# Designing a minibinder against a DUF3828 domain-containing protein from Sphingomonadales

Target sequence: MMKILRGTVLALAAVALPVSPAWADEDDDILAAAQAAFAPYQSEEPWTGPDWDMPIFSSETKALVDEWKAGLSDEDVEDLNSFSWLCQCQDFDPNSFLVELEVNHAEGTDVSTVDARAGFGPDRNDLAESELYMLRENGRWTLDDIVSESFPKGLKVELVAAIAAHKARPAEADEGAE

Starting binder: PGYSLIVVRRDDDDGRRRYRFVFIDGDNVEVYDADDEDEVDDLLDEFLDLNPDEFLELLRRRFR

Predicted structure:
């Protein structure tokens, strides 16, 4: 039986609970998308796969992730594949994970940001801070970029740089005539 | 068994700051709304200090 992201749907289901009419509908959709990105950190059976395999990214960012992944070998450990991007950490305790989110959106636009503070432990001053750049594509809000201490110019800039670095290496094929 | 807290901050249509707590304890999910930032900050500090049963009881008492 596969480990499935549906086992973490409890956080998504909580977001899908009845929404007060006093809240803007578009902000609820943005929030649900941002919360889905953190759901793996908050389940009894935490997601053990990499952040870059989550089905949360915009089309452009997904394409960059796919290209970056295609350049990896099974034995490579790089900066980007050495930590979990959303918590900016290598280890976390899913049993006491806190997420604070603030949506910044002008109604009727296809772009928004979510200020996120996330982490665990006893001190809220130690939470990892990030700005999530959200993009609406085909009626669905997606994660387009992450700006944080780990990605001060954004995740997309880091992906482009990593892809370029892969292309500058000798070919990974053992047969070597490239 | 694990537990976690999601806190959402947003402005409503009147420009007033609103807060929603989503408390998750295994299969149990409880959602609460608040509008007082000092109360929210106090609850977040309590989340870090209390065990899950104590925190859930605190939430239920405050938001009956």
């Amino acid at each position: 039986m596969m480990k499935i992201l549906r086992g973490t749907v409890l956080a998504l289901a909580a977001v899908a609970l009845p929404v007060s009419p006093a809240w803007a509908d578009e902000d609820d959709d943005i929030l649900a998308a941002a919360q889905a990105a953190f759901a793996p950190y908050q389940s009894e059976e935490p997601w053990t796969g990499p952040d870059w395999d989550m089905p949360i990214f915009s089309s452009e960012t997904k394409a960059l992730v796919d290209e970056w992944k295609a350049g990896l070998s099974d034995e490579d450990v790089e900066d980007l594949n050495s930590f979990s991007w959303l918590c900016q950490c290598q280890d976390f305790d899913p049993n006491s994970f806190l997420v604070e989110l603030e949506v910044n959106h002008a109604e009727g636009t296809d772009v928004s940001t979510v200020d996120a503070r996330a982490g665990f432990g006893p001190d809220r001053n130690d939470l990892a801070e990030s700005e999530l750049y959200m993009l609406r594509e085909n009626g669905r809000w997606t994660l387009d970029d992450i700006v944080s201490e780990s990605f001060p110019k954004g995740l997309k800039v880091e992906l482009v740089a990593a892809i370029a670095a892969h292309k500058a290496r000798p070919a990974e094929a053992d047969e070597g005539a490239e | 068994p694990g537990y976690s807290l999601i806190v959402v901050r947003r402005d409503d249509d009147d420009g007033r700051r609103r807060y929603r707590f989503v408390f998750i304890d295994g299969d149990n999910v409880e959602v609460y709304d608040a509008d007082d930032e000092d109360e929210v900050d106090d609850l977040l500090d309590e989340f870090l200090d209390l065990n899950p049963d104590e925190f859930l009881e605190l939430l239920r008492r405050r938001f009956r």

Every structure and binding outcome described here is a computational prediction, not a measurement.

## Mutant 1: binder positions 2 and 4

With histidine in place of Gly2 and threonine in place of Ser4, predicted affinity increases. The starting binder cannot be placed reliably on the target, but this one can. His2 lies against target Ser43, Glu44 and Pro94, while Thr4, in the binder's first strand, meets target Gln42. Histidine adds contact surface and threonine favors strand conformations, so either could be responsible. This becomes the working design.

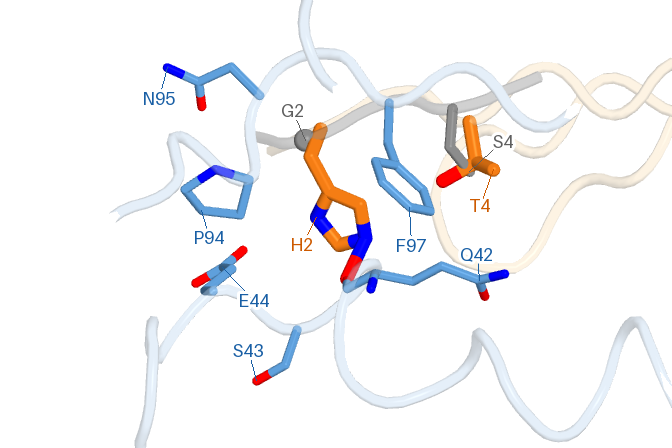
His2 and Thr4 near target Gln42, Ser43, Glu44 and Pro94, with old side chains gray, new ones orange and target residues blue. Each close-up shows one of several predicted models, with close polar atoms joined by dashes; the discussion ignores those that don't recur across predictions.

## Mutant 2: binder positions 7, 13 and 31

Phenylalanine in place of Val7, leucine in place of Asp13 and isoleucine in place of Val31 are predicted to impair binding severely. No reliable complex emerges, and the mutations are dropped. Only Val7 had a steady role at the interface, hydrogen bonding through its backbone to target Val99 and Leu101. A bulky ring may disturb that strand pairing.

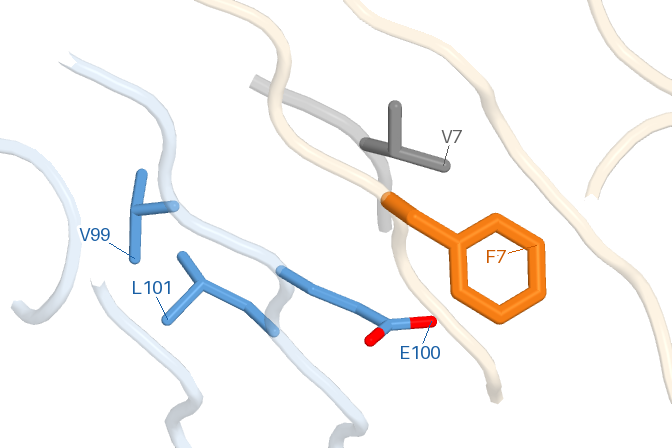
Phenylalanine in place of Val7, beside target Val99, Glu100 and Leu101.

## Mutant 3: binder positions 9 and 13

Lysine in place of Arg9 and isoleucine in place of Asp13 leave predicted affinity about the same. Lysine preserves the salt bridge to target Glu100, the backbone bond to Leu101 and the contact with Glu102. Like arginine, it sits near the target's positive Arg124, and it also approaches Arg117. Loop position 13 still has no steady partner. The working design stays.

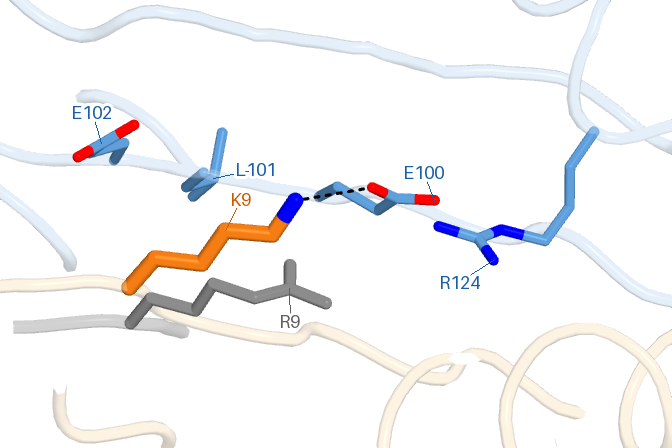
Lysine in place of Arg9, with target Glu100, Leu101, Glu102 and Arg124.

## Mutant 4: binder positions 30 and 31

The mutant with lysine in place of Glu30 and isoleucine in place of Val31 ranks lower and is set aside. Neither third-strand position holds the target before or after. Binder His2 loses touch with target Ser43, but the contacts offer no clear explanation.

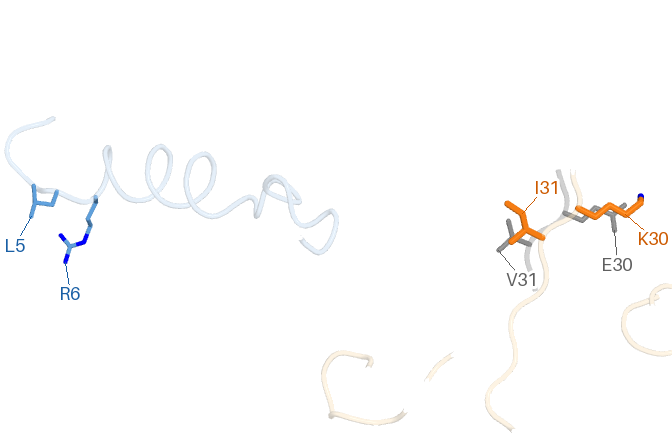
Lysine in place of Glu30 and isoleucine in place of Val31, with target Leu5 and Arg6.

## Mutant 5: binder positions 33 and 35

Given serine in place of Asp33 and leucine in place of Asp35, the binder ranks far lower. Its position on the target becomes uncertain, although neither aspartate made a steady contact there. An effect on the binder's own third strand and adjoining loop is possible, but that is a guess. Both aspartates stay.

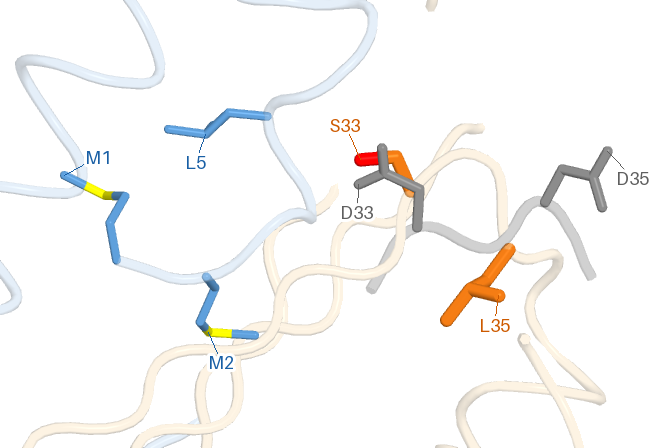
Serine in place of Asp33 and leucine in place of Asp35, with target Met1, Met2 and Leu5.

## Mutant 6: binder positions 5 and 8

Alanine in place of Leu5 and leucine in place of Val8 are predicted to improve binding greatly. Ala5 gives up contact with target Leu98 but keeps the backbone bonds to Phe97 and Val99. Val8 reached only target Leu31, whereas the longer Leu8 also reaches Leu101, plausibly filling a hydrophobic space between the target's helix and strand.

Binder Pro1 gains contacts with target Tyr41, Gln42 and Ser96, while some others disappear, including the salt bridge from binder Asp45 to target Arg124. The two mutations cannot be credited separately, and both enter the working design.

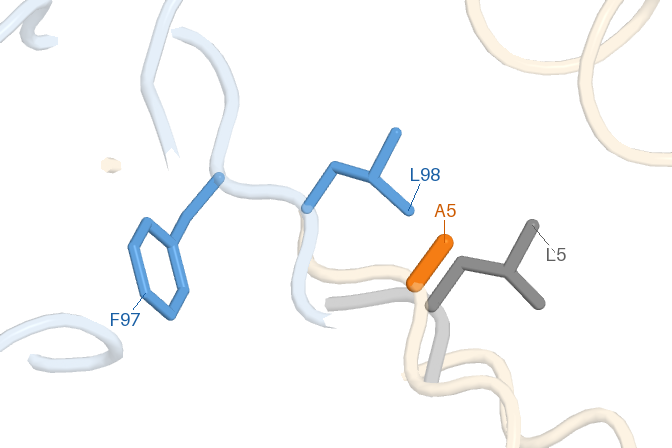
Alanine in place of Leu5, beside target Phe97 and Leu98.

## Mutant 7: binder positions 13 and 48

Predicted affinity is essentially unchanged by phenylalanine in place of Asp13 and methionine in place of Leu48. Phe13 finds no lasting partner. From the binder's first helix, Met48 keeps leucine's contacts with target Pro122 and Arg124 and adds Leu98 and Asp123. Meanwhile, binder His2 loses a hydrogen bond to target Glu44. The broader contact brings no net gain, and neither mutation is kept.

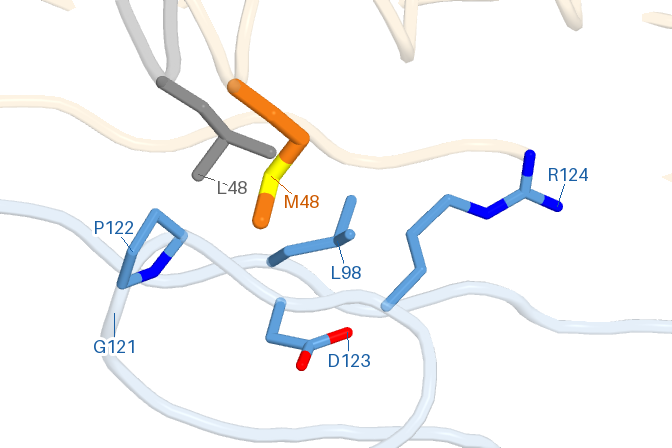
Methionine in place of Leu48, among target Leu98, Pro122, Asp123 and Arg124.

## Mutant 8: binder positions 3, 5 and 24

Isoleucine in place of Tyr3, serine in place of Ala5 and threonine in place of Ile24 send the binder far down the ranking. It no longer docks convincingly. Tyr3 made backbone bonds to target Asn95 and Phe97, Ala5 continued the pairing, and Ile24 only grazed target Gln42. Altering two paired residues together may unsettle this end of the strand. The mutant is discarded.

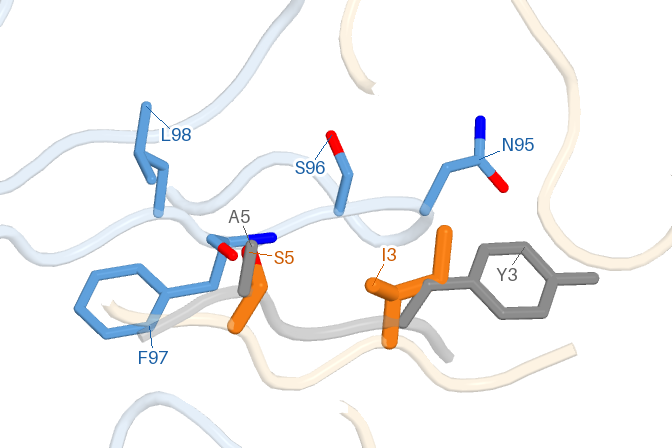
Isoleucine in place of Tyr3 and serine in place of Ala5, overlaid on the earlier pose beside target Asn95 to Leu98.

## Mutant 9: binder positions 4, 5 and 7

Predicted affinity decreases sharply with isoleucine in place of Thr4, isoleucine in place of Ala5 and proline in place of Val7. No dependable pose remains, and the working design stands. Thr4 rested against target Gln42 and Phe97, while Ala5 and Val7 paired with the target strand. Proline is the likeliest cause, since it lacks the backbone NH needed for Val7's pairing with target Val99 and Leu101.

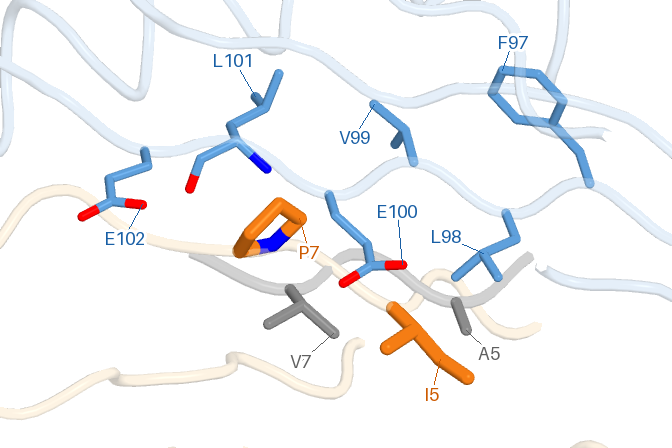
Isoleucine in place of Ala5 and proline in place of Val7, overlaid on the earlier pose along target Phe97 to Glu102.

## Mutant 10: binder positions 10, 41 and 44

This mutant carries proline in place of Arg10, asparagine in place of Asp41 and phenylalanine in place of Leu44, and it ranks far lower. The model cannot settle on a complex. Arg10 lay against target Trp23 and formed a salt bridge with Asp28. In the binder's helix, Asp41 paired with target Arg124, and Leu44 touched Leu98 and Arg124. Lost charge pairs, proline in a strand or the larger ring could each contribute. None is retained.

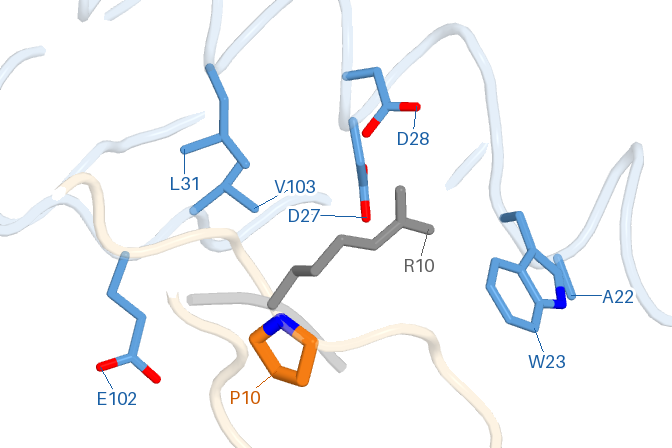
Proline in place of Arg10, overlaid on the earlier pose near target Trp23, Asp27 and Asp28.

## Mutant 11: binder positions 9, 17 and 18

Lysine in place of Arg9, tyrosine in place of Arg17 and glutamate in place of Arg18 are predicted to impair binding, so they are left behind. Lys9 keeps the backbone pairing but moves its salt bridge from target Glu100 to Glu102. Tyr17 only brushes Glu102, with which Arg17 had a salt bridge, and Glu18 still touches target Trp23. Since Lys9 was tolerated in mutant 3, removing positive charge from the second strand, near an acidic surface, is the more likely problem.

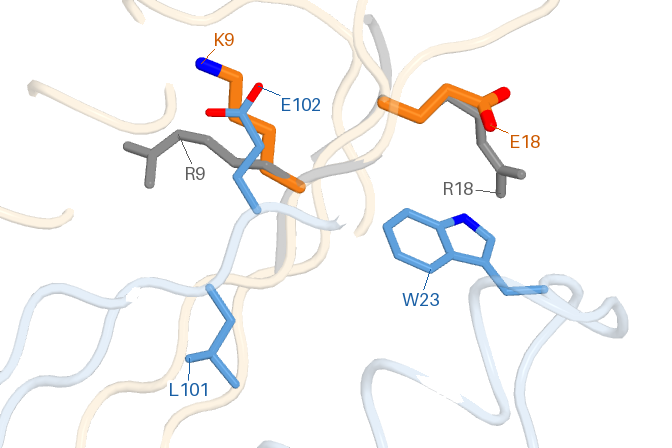
Lysine in place of Arg9 and glutamate in place of Arg18, with target Trp23, Leu101 and Glu102.

## Mutant 12: binder positions 10 and 41

With tryptophan in place of Arg10 and leucine in place of Asp41, predicted affinity decreases steeply. Again there is no trustworthy pose. Neither hydrophobic side chain can replace the salt bridges to target Asp28 and Arg124. This echoes mutant 10 without a proline, though it does not show which bridge matters more. The working design is unchanged.

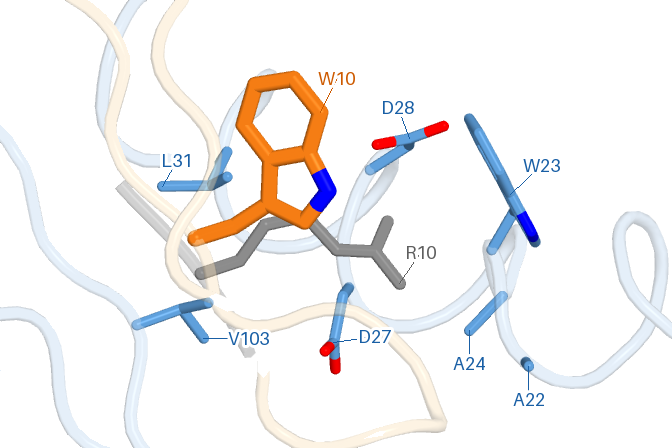
Tryptophan in place of Arg10, overlaid on the earlier pose near target Trp23, Asp27, Asp28 and Leu31.

## Mutant 13: binder positions 1, 10 and 13

Serine in place of Pro1, tyrosine in place of Arg10 and glycine in place of Asp13 yield a much lower-ranking mutant, which is dropped. Ser1 loses proline's contacts with target Tyr41, Gln42, Ser96, Phe97 and Phe120. Tyr10 gives up the Asp28 salt bridge and only skims target Asp27 and Val103, while Gly13 brushes Trp23. The binder shifts, and its His2 loses hydrogen bonds to target Glu44, Pro94 and Asn95. Both ends of the strand appear to loosen.

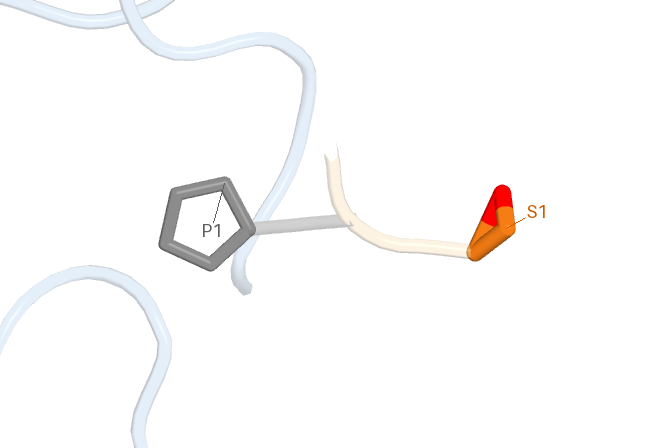
Serine in place of Pro1, with the old binder overlaid on the new pose and no target residue close enough to draw.

## Mutant 14: binder positions 9, 11 and 44

Predicted affinity increases with isoleucine in place of Arg9, arginine in place of Asp11 and valine in place of Leu44. Ile9 keeps the backbone bonds to target Leu101 and Val103 and the contact with Glu102. It gives up the Glu100 salt bridge, but also removes a positive charge near target Arg124, and its branched side chain suits a strand.

Arg11 only lightly touches target Trp23, Asp27 and Glu102, yet may suit that acidic area better than aspartate. Val44 still meets target Leu98 and Arg124. Binder His2 gains a hydrogen bond to the backbone of target Pro94, while binder Pro1 loses several contacts. No mutation is isolated, and all three join the working design.

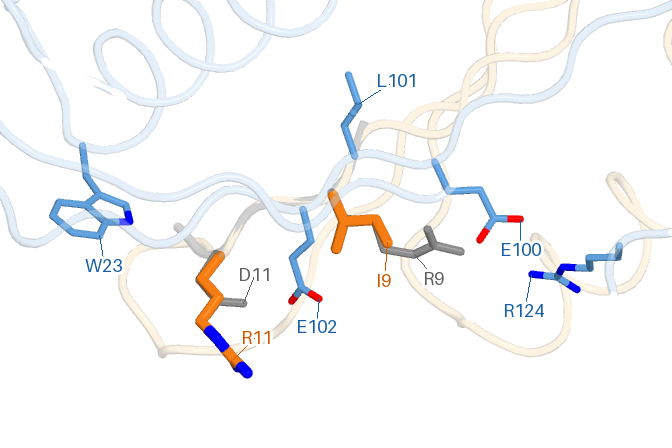
Isoleucine in place of Arg9 and arginine in place of Asp11, with target Trp23, Glu100, Glu102 and Arg124.

## Mutant 15: binder positions 6 and 10

Threonine in place of Ile6 and tyrosine in place of Arg10 are predicted to impair binding heavily. Thr6 makes hydrogen bonds to target Gln35 and Gln42 but loses isoleucine's hydrophobic contact with Val99. Tyr10 forfeits both the salt bridge to target Asp28 and a hydrogen bond to the Ala24 backbone. The pose shifts, and binder Tyr3 loses its backbone bond to target Phe97. The new polar contacts apparently do not compensate, and neither mutation is adopted.

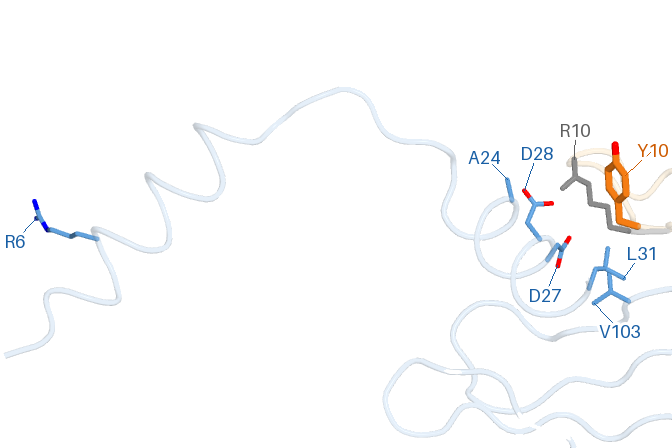
Tyrosine in place of Arg10, near target Ala24, Asp27, Asp28 and Val103.

## Mutant 16: binder positions 6, 20 and 41

A large drop in rank follows glutamate in place of Ile6, glutamine in place of Arg20 and asparagine in place of Asp41. Glu6 hydrogen bonds to target Gln35 but, like threonine, loses Val99. Asn41 reduces the salt bridge with target Arg124 to a hydrogen bond, and position 20 stays out of steady contact. The binder moves, and its Tyr3 unpairs from target Asn95 and Phe97. Position 6 seems to need a hydrophobic residue, though it never changes alone. The working design is kept.

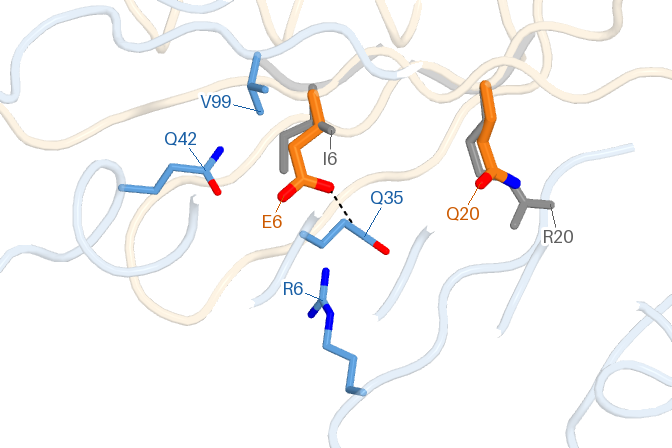
Glutamate in place of Ile6 and glutamine in place of Arg20, with target Gln35, Gln42 and Val99.

## Mutant 17: binder positions 5 and 10

With leucine in place of Ala5 and tyrosine in place of Arg10, the binder ranks far lower. Leu5 keeps the backbone pairing and regains target Leu98, which binder Phe47 and Leu48 now touch too. Tyr10 rests against target Leu31, abandoning arginine's contacts with Ala24, Asp27 and Asp28. Every mutant lacking Arg10 ranks far lower, which points to that loss, although undoing part of mutant 6 may also cost something. Neither mutation is carried forward.

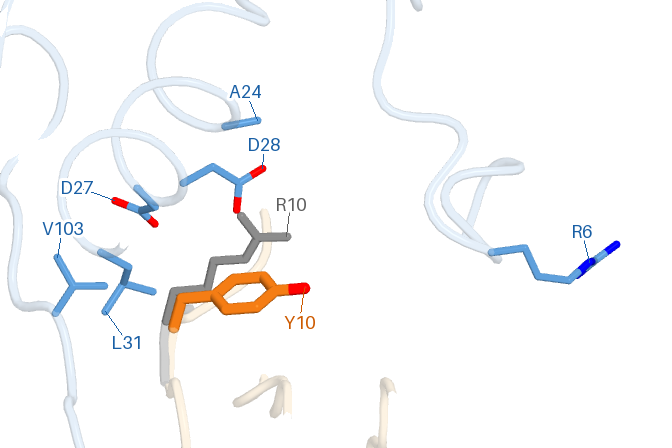
Tyrosine in place of Arg10, with target Ala24, Asp27, Asp28 and Leu31.

## The final design

Mutant 14 is the best overall. It carries His2, Thr4, Ala5, Leu8, Ile9, Arg11 and Val44, ranks far higher than the starting binder and has a confidently predicted interface.

Final sequence: PHYTAIVLIRRDDDGRRRYRFVFIDGDNVEVYDADDEDEVDDLVDEFLDLNPDEFLELLRRRFR

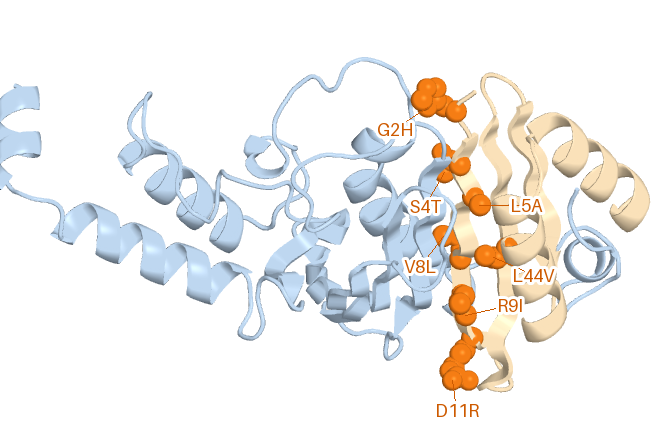
The final complex, with the target pale blue, the binder pale orange and side chains that differ from the start as orange spheres.

## What this target wants from a binder

The predictions favor a binder strand that pairs with target Asn95 to Val103 through the backbones of binder positions 3, 5, 7 and 9. Tyrosine, alanine, valine and isoleucine serve there, respectively. His2 and Thr4 support the strand's beginning, against target Glu44 and Pro94 and against Gln42 and Phe97. Hydrophobic Ile6 and Leu8 cover target Val99, Leu101 and Leu31.

Around this core, the models favor complementary charges: binder Arg10 with target Asp28, Arg17 with Glu102, and Asp41 with Arg124. Aliphatic side chains at binder positions 44 and 48 suit target Leu98, Pro122 and the stem of Arg124.

They disfavor proline in the pairing strand, an aromatic residue at 7, polar residues at 6, and the loss of Arg10 or Asp41. Each preference is inferred from mutations made in combination, and even changes away from the interface, at binder positions 30, 31, 33 and 35, can lower predicted affinity.